Biochemist: How does an antibody grip a surface where charged and polar groups, content in water, surround scattered hydrophobic side chains? That is the problem on this family 2 glycosyltransferase from Bacillota, at a site spanning helix, loop and strand.

The target: MSENKEPLVTTVITTYKRKPEIVKRALDSIVGQTYDNIEIFVVNDCPTDKKLIEDLKNMIASSSGDRTVHYIVVEKNGGACRARNIALEKAKGKYFACLDDDDEWLPKKIELQVRALEEHPDAVIAYCNAVIRYADIGKETVRFNKKTK

The starting antibody Fv: VH: QVHLVQSGSELKKPGASVKVSCKASGYDTSGLDIKWVRQAPGQGLEWMGWIKFYDGKPAYAQGFTGRFVFSLDTSVDTAFLEISSLKTEDTGIYYCATRSYKVGDNRYGGTAHLDVWGRGTLVTVSS VL: QSVLTQPPSASGTPGQSVNISCSGSSSKFRNLRIYWYQQLPGTAPKLLIYRNNERPSGVPDRFSGSKSDTSASLAISGLRSEDEADYYCATLDRISQRDLFGGGTKLTVL

Predicted starting complex, target first:
């Protein structure tokens, strides 16, 4: 049997002054995805609340399961777009997906979206083309911006 | 670097209770979960459930929702398994286990699955 | 409700290679990460392989793991008498966060 790696998906939750249990619901929905090859970023955009920083750290440690979760506290509050770009600059995935800290995904969300993207590589999927082109050299930083629709 | 130390073996009669302890040490335990595993004589490993230090909430596998109680004492970083109304079929070795996670590099999970085990507590229930 | 199935026993002689299989009945097996534990007589289980084929520090490279869409395998090359143990495959159900263990394989070294 040939061994094919599933493409890596980078996922990001950005959060600002949000109760850890709300962020936990979002994080748990990514950890529980049926798709295996996921890395997760949680970007805390509130560097000044030390108790919240620690509470989020403990929640993440408890909720990570067998997923790799990167916890980033920004140096200065810069808003959700800047927080997502911080994760994007560190992302290693072929695909990039964002989840609002007060939302959640159904268990098959990533599996189905990756399947659709892989079946239509020529469709106008700016994220896929930009990620593939920048990441395929193996030594360059991957960048793209999320488009809201 | 997490180290789990379990209490010593127990010999009990049917109908009694037992409380097994599992002390965690070696780093910050606030994000840790403790999983309990039973092994009856000559049998395989059976997952019983877990308890999380983060919120103190236990979860039990099917078949362990009655006489089995998980609890914590966070002041001494210790998890407990209590079995009430002991039956002879409760005889076995009870393990606590957890996975390590990295602290200080802001990276959690994904490295290991149940890589830290206590030595086990033998509970013998005989008349 | 995934059940991990292992042969109840396996055997080999010193210097041989042996494989211990682990299969699942669930269509989800392709997406599971398989872990292997070694339990020497009278001791607690020890993590031997994680994430299908990775070794923790201190595990000799004569232990290796592999996985297909329908099964996983633990291979032990250069078999030694101290390898006589019970071997368990395991997985984590990500939705429920429940561990699942295979029934175990008793390896005898003759």
């Amino acid at each position: 049997m040939s061994e094919n790696k599933e493409p890596l998906v980078t996922t990001v939750i950005t959060t600002y002054k949000r109760k850890p249990e709300i962020v936990k619901r979002a994080l748990d929905s990514i950890v529980g995805q049926t798709y295996d090859n996921i890395e997760i970023f949680v970007v805390n955009d509130c560097p000044t609340d030390k108790k919240l920083i620690e509470d989020l750290k403990n929640m993440i440690a408890s909720s990570s399961g067998d997923r790799t979760v990167h916890y980033i506290v920004v140096e200065k509050n810069g808003g959700a777009c800047r927080a997502r770009n911080i994760a994007l600059e560190k992302a290693k995935g072929k695909y990039f997906a964002c989840l609002d800290d007060d939302d959640e995904w159904l268990p098959k969300k990533i599996e189905l979206q990756v399947r659709a993207l892989e079946e239509h590589p020529d469709a106008v999927i700016a994220y896929c083309n930009a990620v593939i082109r920048y990441a395929d050299i193996g030594k360059e930083t991957v960048r793209f911006n999320k488009k809201t629709k | 670097q997490v180290h789990l130390v379990q209490s010593g073996s127990e010999l009990k009669k049917p109908g009694a209770s037992v409380k097994v302890s599992c002390k965690a040490s070696g780093y910050d335990t606030s994000g840790l979960d403790i999983k309990w595993v039973r092994q009856a004589p000559g049998q395989g490993l059976e997952w019983m459930g877990w308890i999380k230090f983060y919120d103190g909430k236990p979860a039990y596998a099917q078949g362990f929702t009655g006489r089995f109680v998980f609890s914590l004492d966070t002041s001494v970083d210790t998890a407990f398994l209590e079995i009430s109304s002991l039956k002879t079929e409760d005889t076995g070795i009870y393990y606590c286990a957890t996975r390590s996670y990295k602290v200080g590099d802001n990276r959690y999970g994904g490295t290991a699955h149940l890589d830290v085990w206590g030595r086990g507590t033998l509970v013998t229930v005989s008349s | 409700q995934s059940v991990l199935t292992q042969p109840p026993s396996a055997s080999g002689t010193p210097g041989q290679s042996v494989n211990i299989s682990c299969s699942g009945s669930s269509s989800k097996f392709r997406n599971l990460r398989i872990y292997w534990y070694q339990q020497l007589p009278g001791t607690a289980p020890k993590l031997l392989i994680y994430r299908n084929n990775e070794r923790p520090s201190g595990v000799p490279d004569r232990f290796s793991g592999s996985k297909s869409d329908t099964s996983a395998s633990l291979a032990i090359s250069g078999l030694r008498s101290e390898d006589e143990a019970d071997y368990y495959c395991a997985t984590l159900d990500r939705i429920s966060q429940r561990d699942l263990f295979g029934g175990g394989t008793k390896l005898t070294v003759l």

Structural biologist: Polar groups buried on binding need new partners, and hydrophobic ones need a snug fit. All the structures and binding outcomes we discuss are computed, not measured. Numbering is sequential along each chain; H: and L: mark the antibody's heavy and light chains, and unprefixed residues are the target's.

Biochemist: The starting design is our current lead. What does H:Arg99→Tyr/H:Gly110→Phe do to target engagement?

Structural biologist: Probably weaker engagement, by prediction. In CDR-H3, H:Arg99 hydrogen-bonds to Ser64 and the backbone of Ala61 and Gly65; tyrosine finds no lasting partner. H:Phe110 settles against Ile60 and Ala61, but the glycine's backbone bond to Arg67 goes and the antibody shifts. Either change could be responsible.

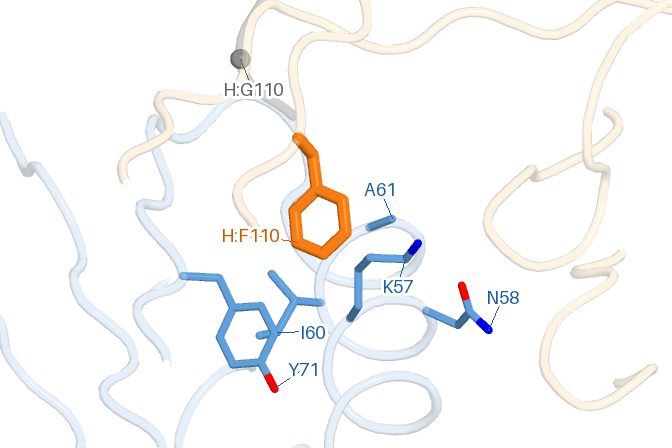
H:Gly110→Phe near Ile60, Ala61 and Tyr71, with the old binder laid onto the new pose; old side chains are gray, new ones orange and target residues blue. Each close-up shows one of several predicted models, with close polar atoms joined by dashes; the text counts only contacts that most of the models share.

Biochemist: How would you classify L:Leu92→Ile/L:Gln97→Arg?

Structural biologist: Predicted neutral. In CDR-L3, arginine adds a salt bridge to Asp28 and a bond to the Ser63 backbone, where glutamine only brushed Val31. Isoleucine, however, loosens the leucine's contact with Asp66, and like charges approach elsewhere. Gains and losses may cancel.

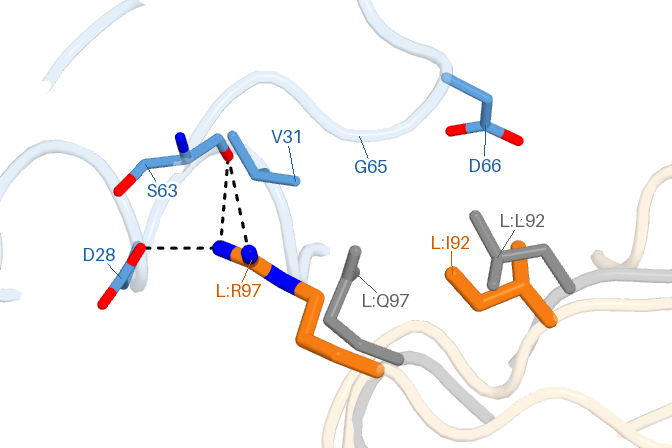
L:Gln97→Arg and L:Leu92→Ile with Asp28, Val31, Ser63 and Asp66.

Biochemist: Is H:Ser30→Asp/H:Gly110→Ala better, worse or equivalent?

Structural biologist: Equivalent in the model. In CDR-H1, serine's hydrogen bond to Asn58 gives way to a negative charge near Glu54, while position 110 switches its backbone bond from Arg67 to Gly65. The potential repulsion has no evident net cost.

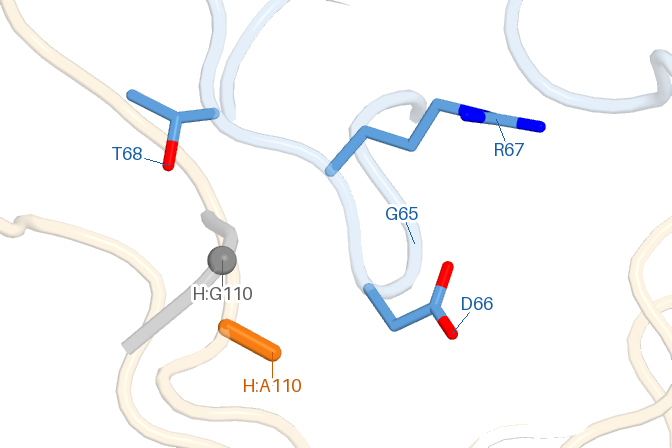
H:Gly110→Ala beside Gly65, Asp66 and Arg67.

Biochemist: What do you expect from H:Tyr54→Thr/H:Tyr108→Arg?

Structural biologist: Much weaker predicted engagement. H:Tyr54, in CDR-H2, covers Asn58, Met59 and Ser62; threonine reaches only Asn58. H:Tyr108 lies against Lys57, Ile60, Ala61 and Tyr71, bonding to the Val69 backbone. Arginine abandons these for His70, near the like charge of Lys92. Losing broad aromatic contact with the helix is a plausible cause.

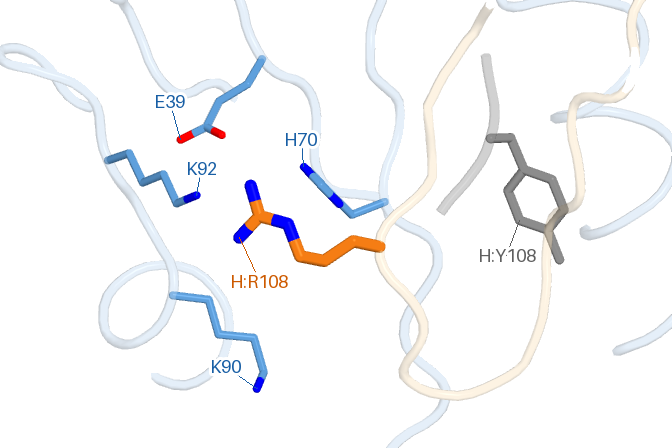
H:Tyr108→Arg near His70, Lys90 and Lys92, with the old binder laid onto the new pose.

Biochemist: Which class does H:Asn106→Arg/L:Arg30→Lys fall into?

Structural biologist: Neutral, as computed. Position 106 stops resting on Tyr71 but keeps their backbone-to-backbone bond, which needs no particular side chain. In CDR-L1, lysine gives up arginine's salt bridge to Glu6, suggesting that this pair contributes little.

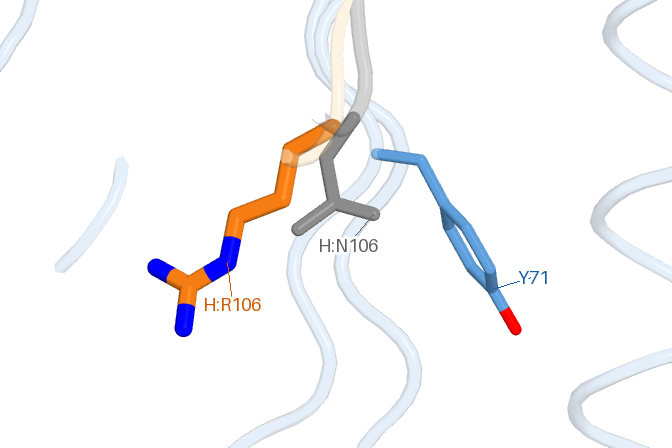
H:Asn106→Arg beside Tyr71.

Biochemist: How does H:Tyr54→Gly/L:Arg94→Pro compare?

Structural biologist: A far worse binder by prediction, with no reliable bound arrangement to inspect. In the current lead, L:Arg94 of CDR-L3 forms salt bridges with Asp36 and Asp66. Proline cannot supply that charge, and glycine has no ring to cover the helix.

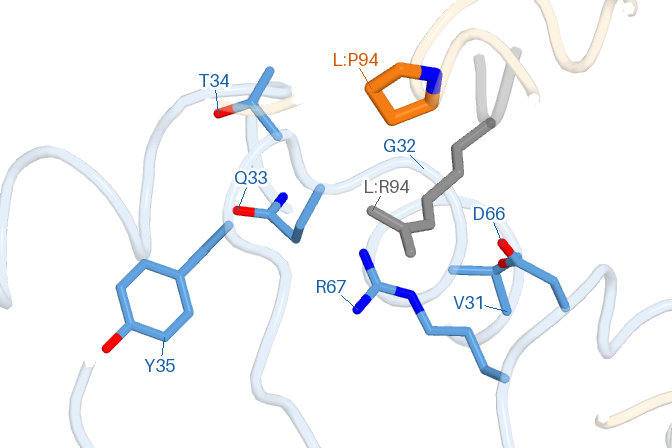
L:Arg94→Pro with Val31, Gly32, Asp66 and Arg67.

Biochemist: And engagement with H:Tyr108→Asp/L:Arg94→Asn?

Structural biologist: Expected to be much weaker. Aspartate leaves the tyrosine's hydrophobic patch for a salt bridge with Lys90. Asparagine hydrogen-bonds to Asp66 but cannot replace arginine's charge pairing. The antibody moves, and H:Asp28 loses its salt bridge to Lys57. The new polar contacts seem poor compensation.

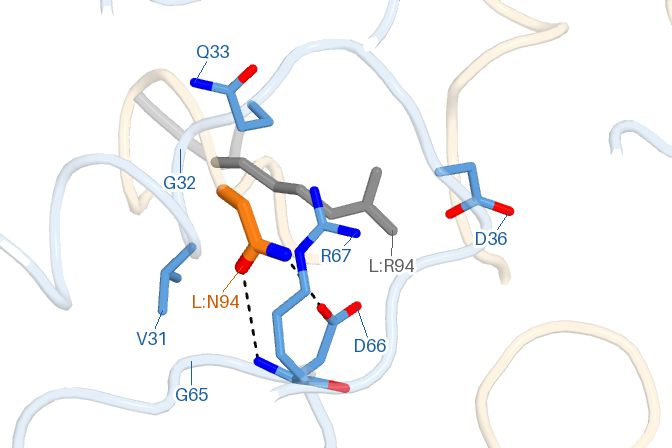
L:Arg94→Asn near Val31, Asp36 and Asp66.

Biochemist: Where would you place H:Arg99→Ile/H:Arg107→Met?

Structural biologist: Affinity-reducing, in the prediction. Isoleucine cannot make H:Arg99's side-chain hydrogen bonds and has no stable contact. Methionine merely skims the strand, where H:Arg107 rested on Thr68 and His70. As in the earlier variant lacking H:Arg99, the antibody shifts and H:Asn106 loses its backbone bond to Tyr71, so that arginine may help position the loop.

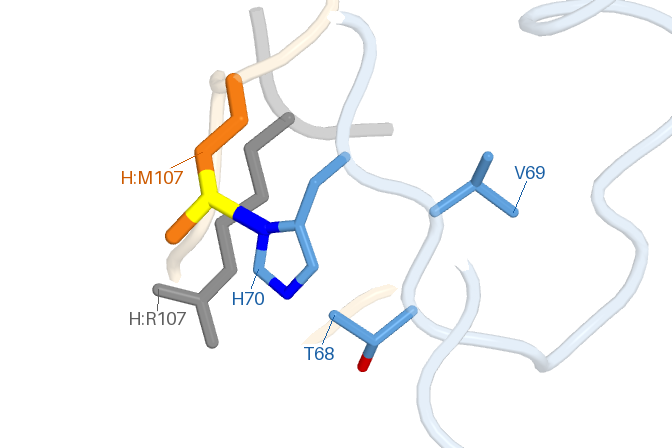
H:Arg107→Met beside Thr68, Val69 and His70.

Biochemist: Your evaluation of H:Gly31→Ala/H:Phe53→Arg?

Structural biologist: A better binder in the model, and now the current lead. Alanine in CDR-H1, like glycine, only grazes the helix. Arginine in CDR-H2 brushes Ser62, where phenylalanine had no consistent contact. H:Asp33 now nestles against Ser62 and L:Arg94 against Asp66, while H:Ser30 and H:Lys52 lose hydrogen bonds. These contacts don't clearly explain the gain.

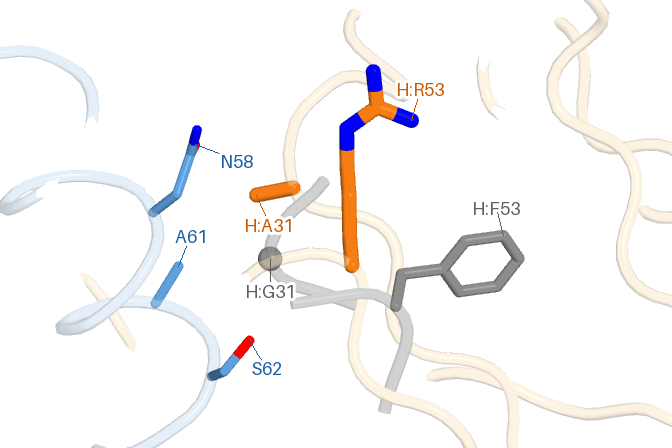
H:Gly31→Ala and H:Phe53→Arg with Asn58, Ala61 and Ser62.

Biochemist: What follows from H:Tyr54→Gln/L:Arg94→Trp?

Structural biologist: Much weaker predicted engagement, and no trustworthy docking position. Glutamine replaces a ring that now also touches Lys24, and tryptophan offers bulk without charge where arginine paired with Asp36 and Asp66. Their separate costs are unknown.

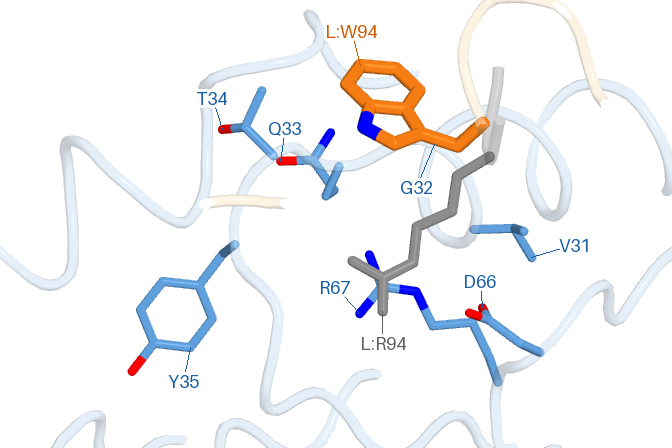
L:Arg94→Trp with Val31, Gly32, Asp66 and Arg67.

Biochemist: Is H:Arg53→Thr/H:Arg107→Glu enhancing, reducing or neutral?

Structural biologist: Predicted to reduce affinity. Threonine loses the light touch on Ser62, while glutamate keeps arginine's contacts with Thr68 and His70. H:Asp33 also leaves Ser62, and H:Arg99 loses its bond to Gly65. Disturbing the recent CDR-H2 change could matter as much as reversing the charge.

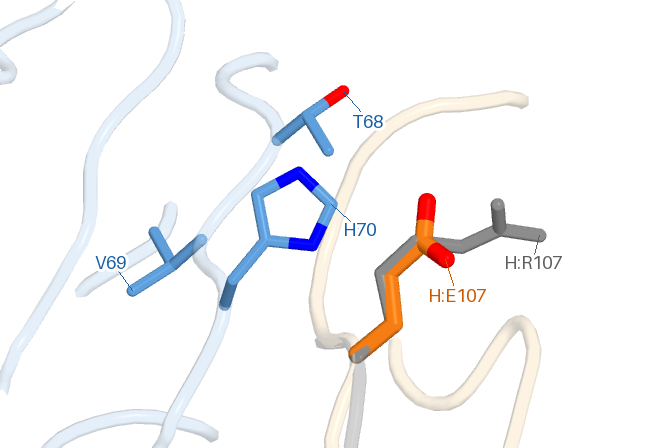
H:Arg107→Glu beside Thr68, Val69 and His70.

Biochemist: How does H:Tyr54→Asn/H:Gly110→Ser fare?

Structural biologist: A worse binder, as modelled. Asparagine keeps only Asn58 from the tyrosine's footprint, and serine loses the glycine's backbone bond to Arg67. A small polar side chain apparently covers too little helix, though both changes may contribute.

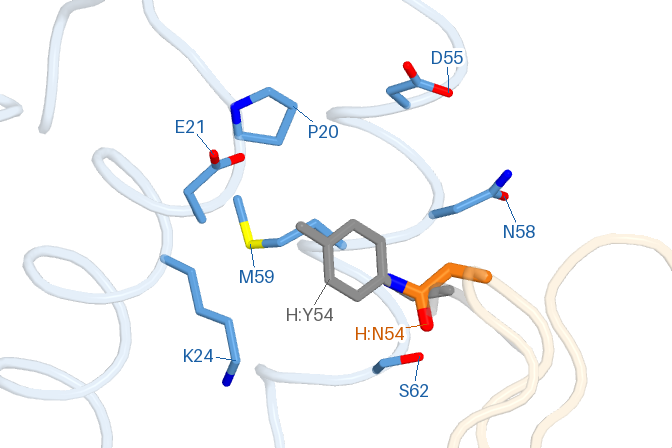
H:Tyr54→Asn facing Lys24, Asn58, Met59 and Ser62.

Biochemist: Your forecast for H:Tyr54→Gly/H:Gly110→Gln?

Structural biologist: Probably weaker engagement in the model. Glycine scarcely reaches Asn58, and glutamine trades the Arg67 backbone bond for glancing contact with Thr68 and His70. The same glycine fared far worse alongside L:Arg94→Pro, hinting that the proline carried its own cost, although the current lead differed then.

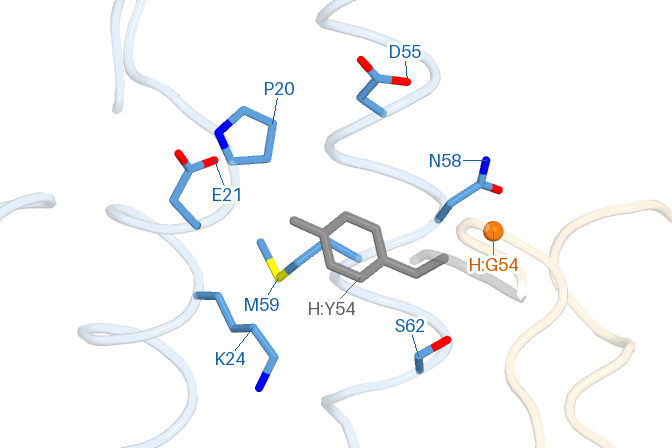
H:Tyr54→Gly facing Lys24, Asn58, Met59 and Ser62.

Biochemist: How do you classify H:Gly109→Thr/H:Gly110→Phe?

Structural biologist: Predicted affinity-enhancing, so it becomes the current lead. Threonine lies against His70 and hydrogen-bonds to it, where glycine hardly met the target. CDR-H3 changes register along the strand: position 110 now bonds to the Val69 backbone instead of Arg67, and H:Tyr108 takes over Tyr71 from H:Asn106. The phenylalanine ring covers Ile60 and Ala61. It did that in the first variant too, so its value probably depends on context, perhaps on having H:Arg99 or H:Thr109.

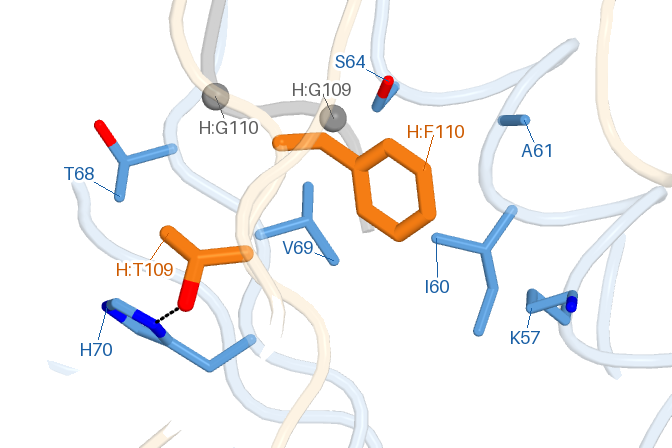
H:Gly109→Thr and H:Gly110→Phe with Ile60, Ala61, Val69 and His70, the old binder laid onto the new pose.

Biochemist: What is the verdict on H:Asp28→Leu/H:Tyr54→Arg?

Structural biologist: A far worse binder, computationally. Leucine forfeits the CDR-H1 salt bridge to Lys57 and finds no replacement. Arginine pairs with Glu21 and keeps Met59, but loses the tyrosine's contact with Pro20 and Asn58. The new salt bridge seemingly cannot repay those losses.

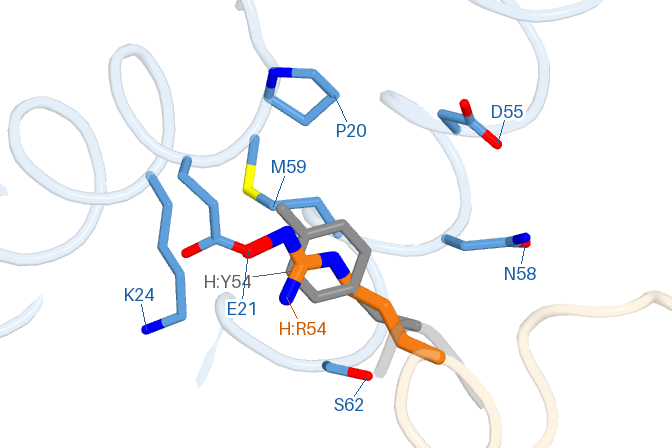
H:Tyr54→Arg near Pro20, Glu21, Asn58 and Met59.

Biochemist: What happens to engagement with H:Arg107→Lys/L:Arg33→Pro?

Structural biologist: It is predicted to strengthen, making this the current lead. Lysine rests on His70 and Ile72 just as arginine did. In CDR-L1, proline keeps contact with Asp66, surrendering hydrogen bonds and a salt bridge to Asp36 but removing a positive charge near Arg67. H:Arg99 gains backbone bonds to Asp66 and Arg67, while H:Thr109 lets go of His70. Less crowding of positive charge may help, but neither change is isolated.

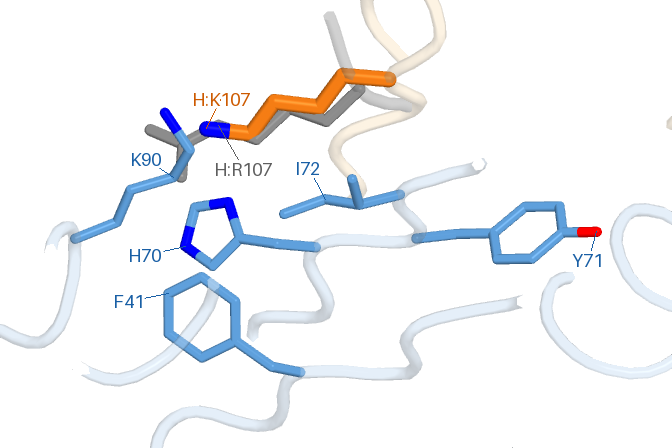
H:Arg107→Lys beside His70, Ile72 and Lys90.

Biochemist: Which category fits H:Lys107→Ile/L:Asn31→His?

Structural biologist: Neutral by prediction, so the current lead stays. Isoleucine keeps Ile72 and exchanges His70 for Lys90. In CDR-L1, histidine leans on Thr34 and bonds to its backbone, where asparagine barely reached, and H:Thr109 regains His70. Positive charge at 107 looks dispensable in this setting.

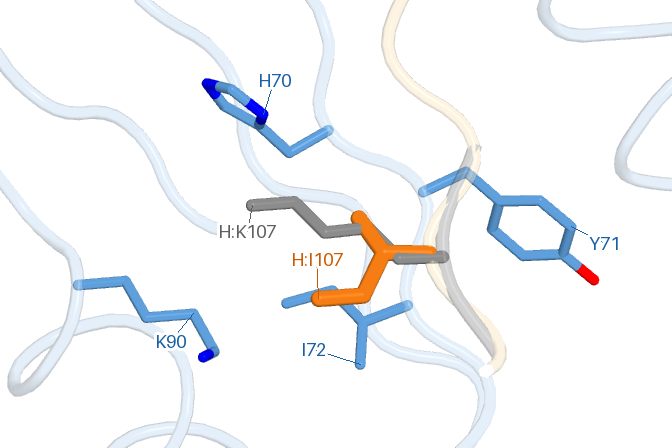
H:Lys107→Ile beside His70, Ile72 and Lys90.

Biochemist: Which design is best overall?

Structural biologist: The one carrying H:Gly31→Ala/H:Phe53→Arg/H:Arg107→Lys/H:Gly109→Thr/H:Gly110→Phe/L:Arg33→Pro. Its predicted binding is far better than the start's, with a confidently modelled interface.

Its sequence: VH: QVHLVQSGSELKKPGASVKVSCKASGYDTSALDIKWVRQAPGQGLEWMGWIKRYDGKPAYAQGFTGRFVFSLDTSVDTAFLEISSLKTEDTGIYYCATRSYKVGDNKYTFTAHLDVWGRGTLVTVSS VL: QSVLTQPPSASGTPGQSVNISCSGSSSKFRNLPIYWYQQLPGTAPKLLIYRNNERPSGVPDRFSGSKSDTSASLAISGLRSEDEADYYCATLDRISQRDLFGGGTKLTVL

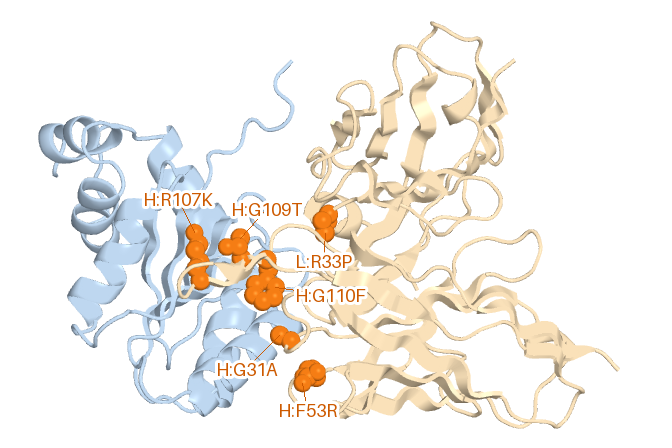
The whole final complex, target pale blue and binder pale orange, with side chains that differ from the start as orange spheres.

Biochemist: So what does this target want from a binder?

Structural biologist: The predictions favor a CDR-H3 whose backbone pairs with the strand at Val69, Tyr71 and Val73, with aromatic rings alongside: H:Tyr108 against Lys57 and Tyr71, and H:Phe110 over Ile60, Ala61 and Val69, introduced together with H:Thr109. They also favor a broad ring at H:Tyr54, covering Pro20, Asn58 and Met59.

The polar parts appear to want matched partners: H:Arg99 donating hydrogen bonds to Ser64 and the following loop's backbone, L:Arg94 pairing with Asp36 and Asp66, and perhaps H:Asp28 with Lys57. The side chains at H:30, H:106 and L:30 look more forgiving.

Avoid small or charged substitutes for those tyrosines, uncharged ones for those arginines, and trading broad packing for a new salt bridge. Every variant replacing H:Tyr54, H:Arg99, H:Tyr108 or L:Arg94 has weaker predicted binding, though the changes always come in pairs, so each position's share remains an inference.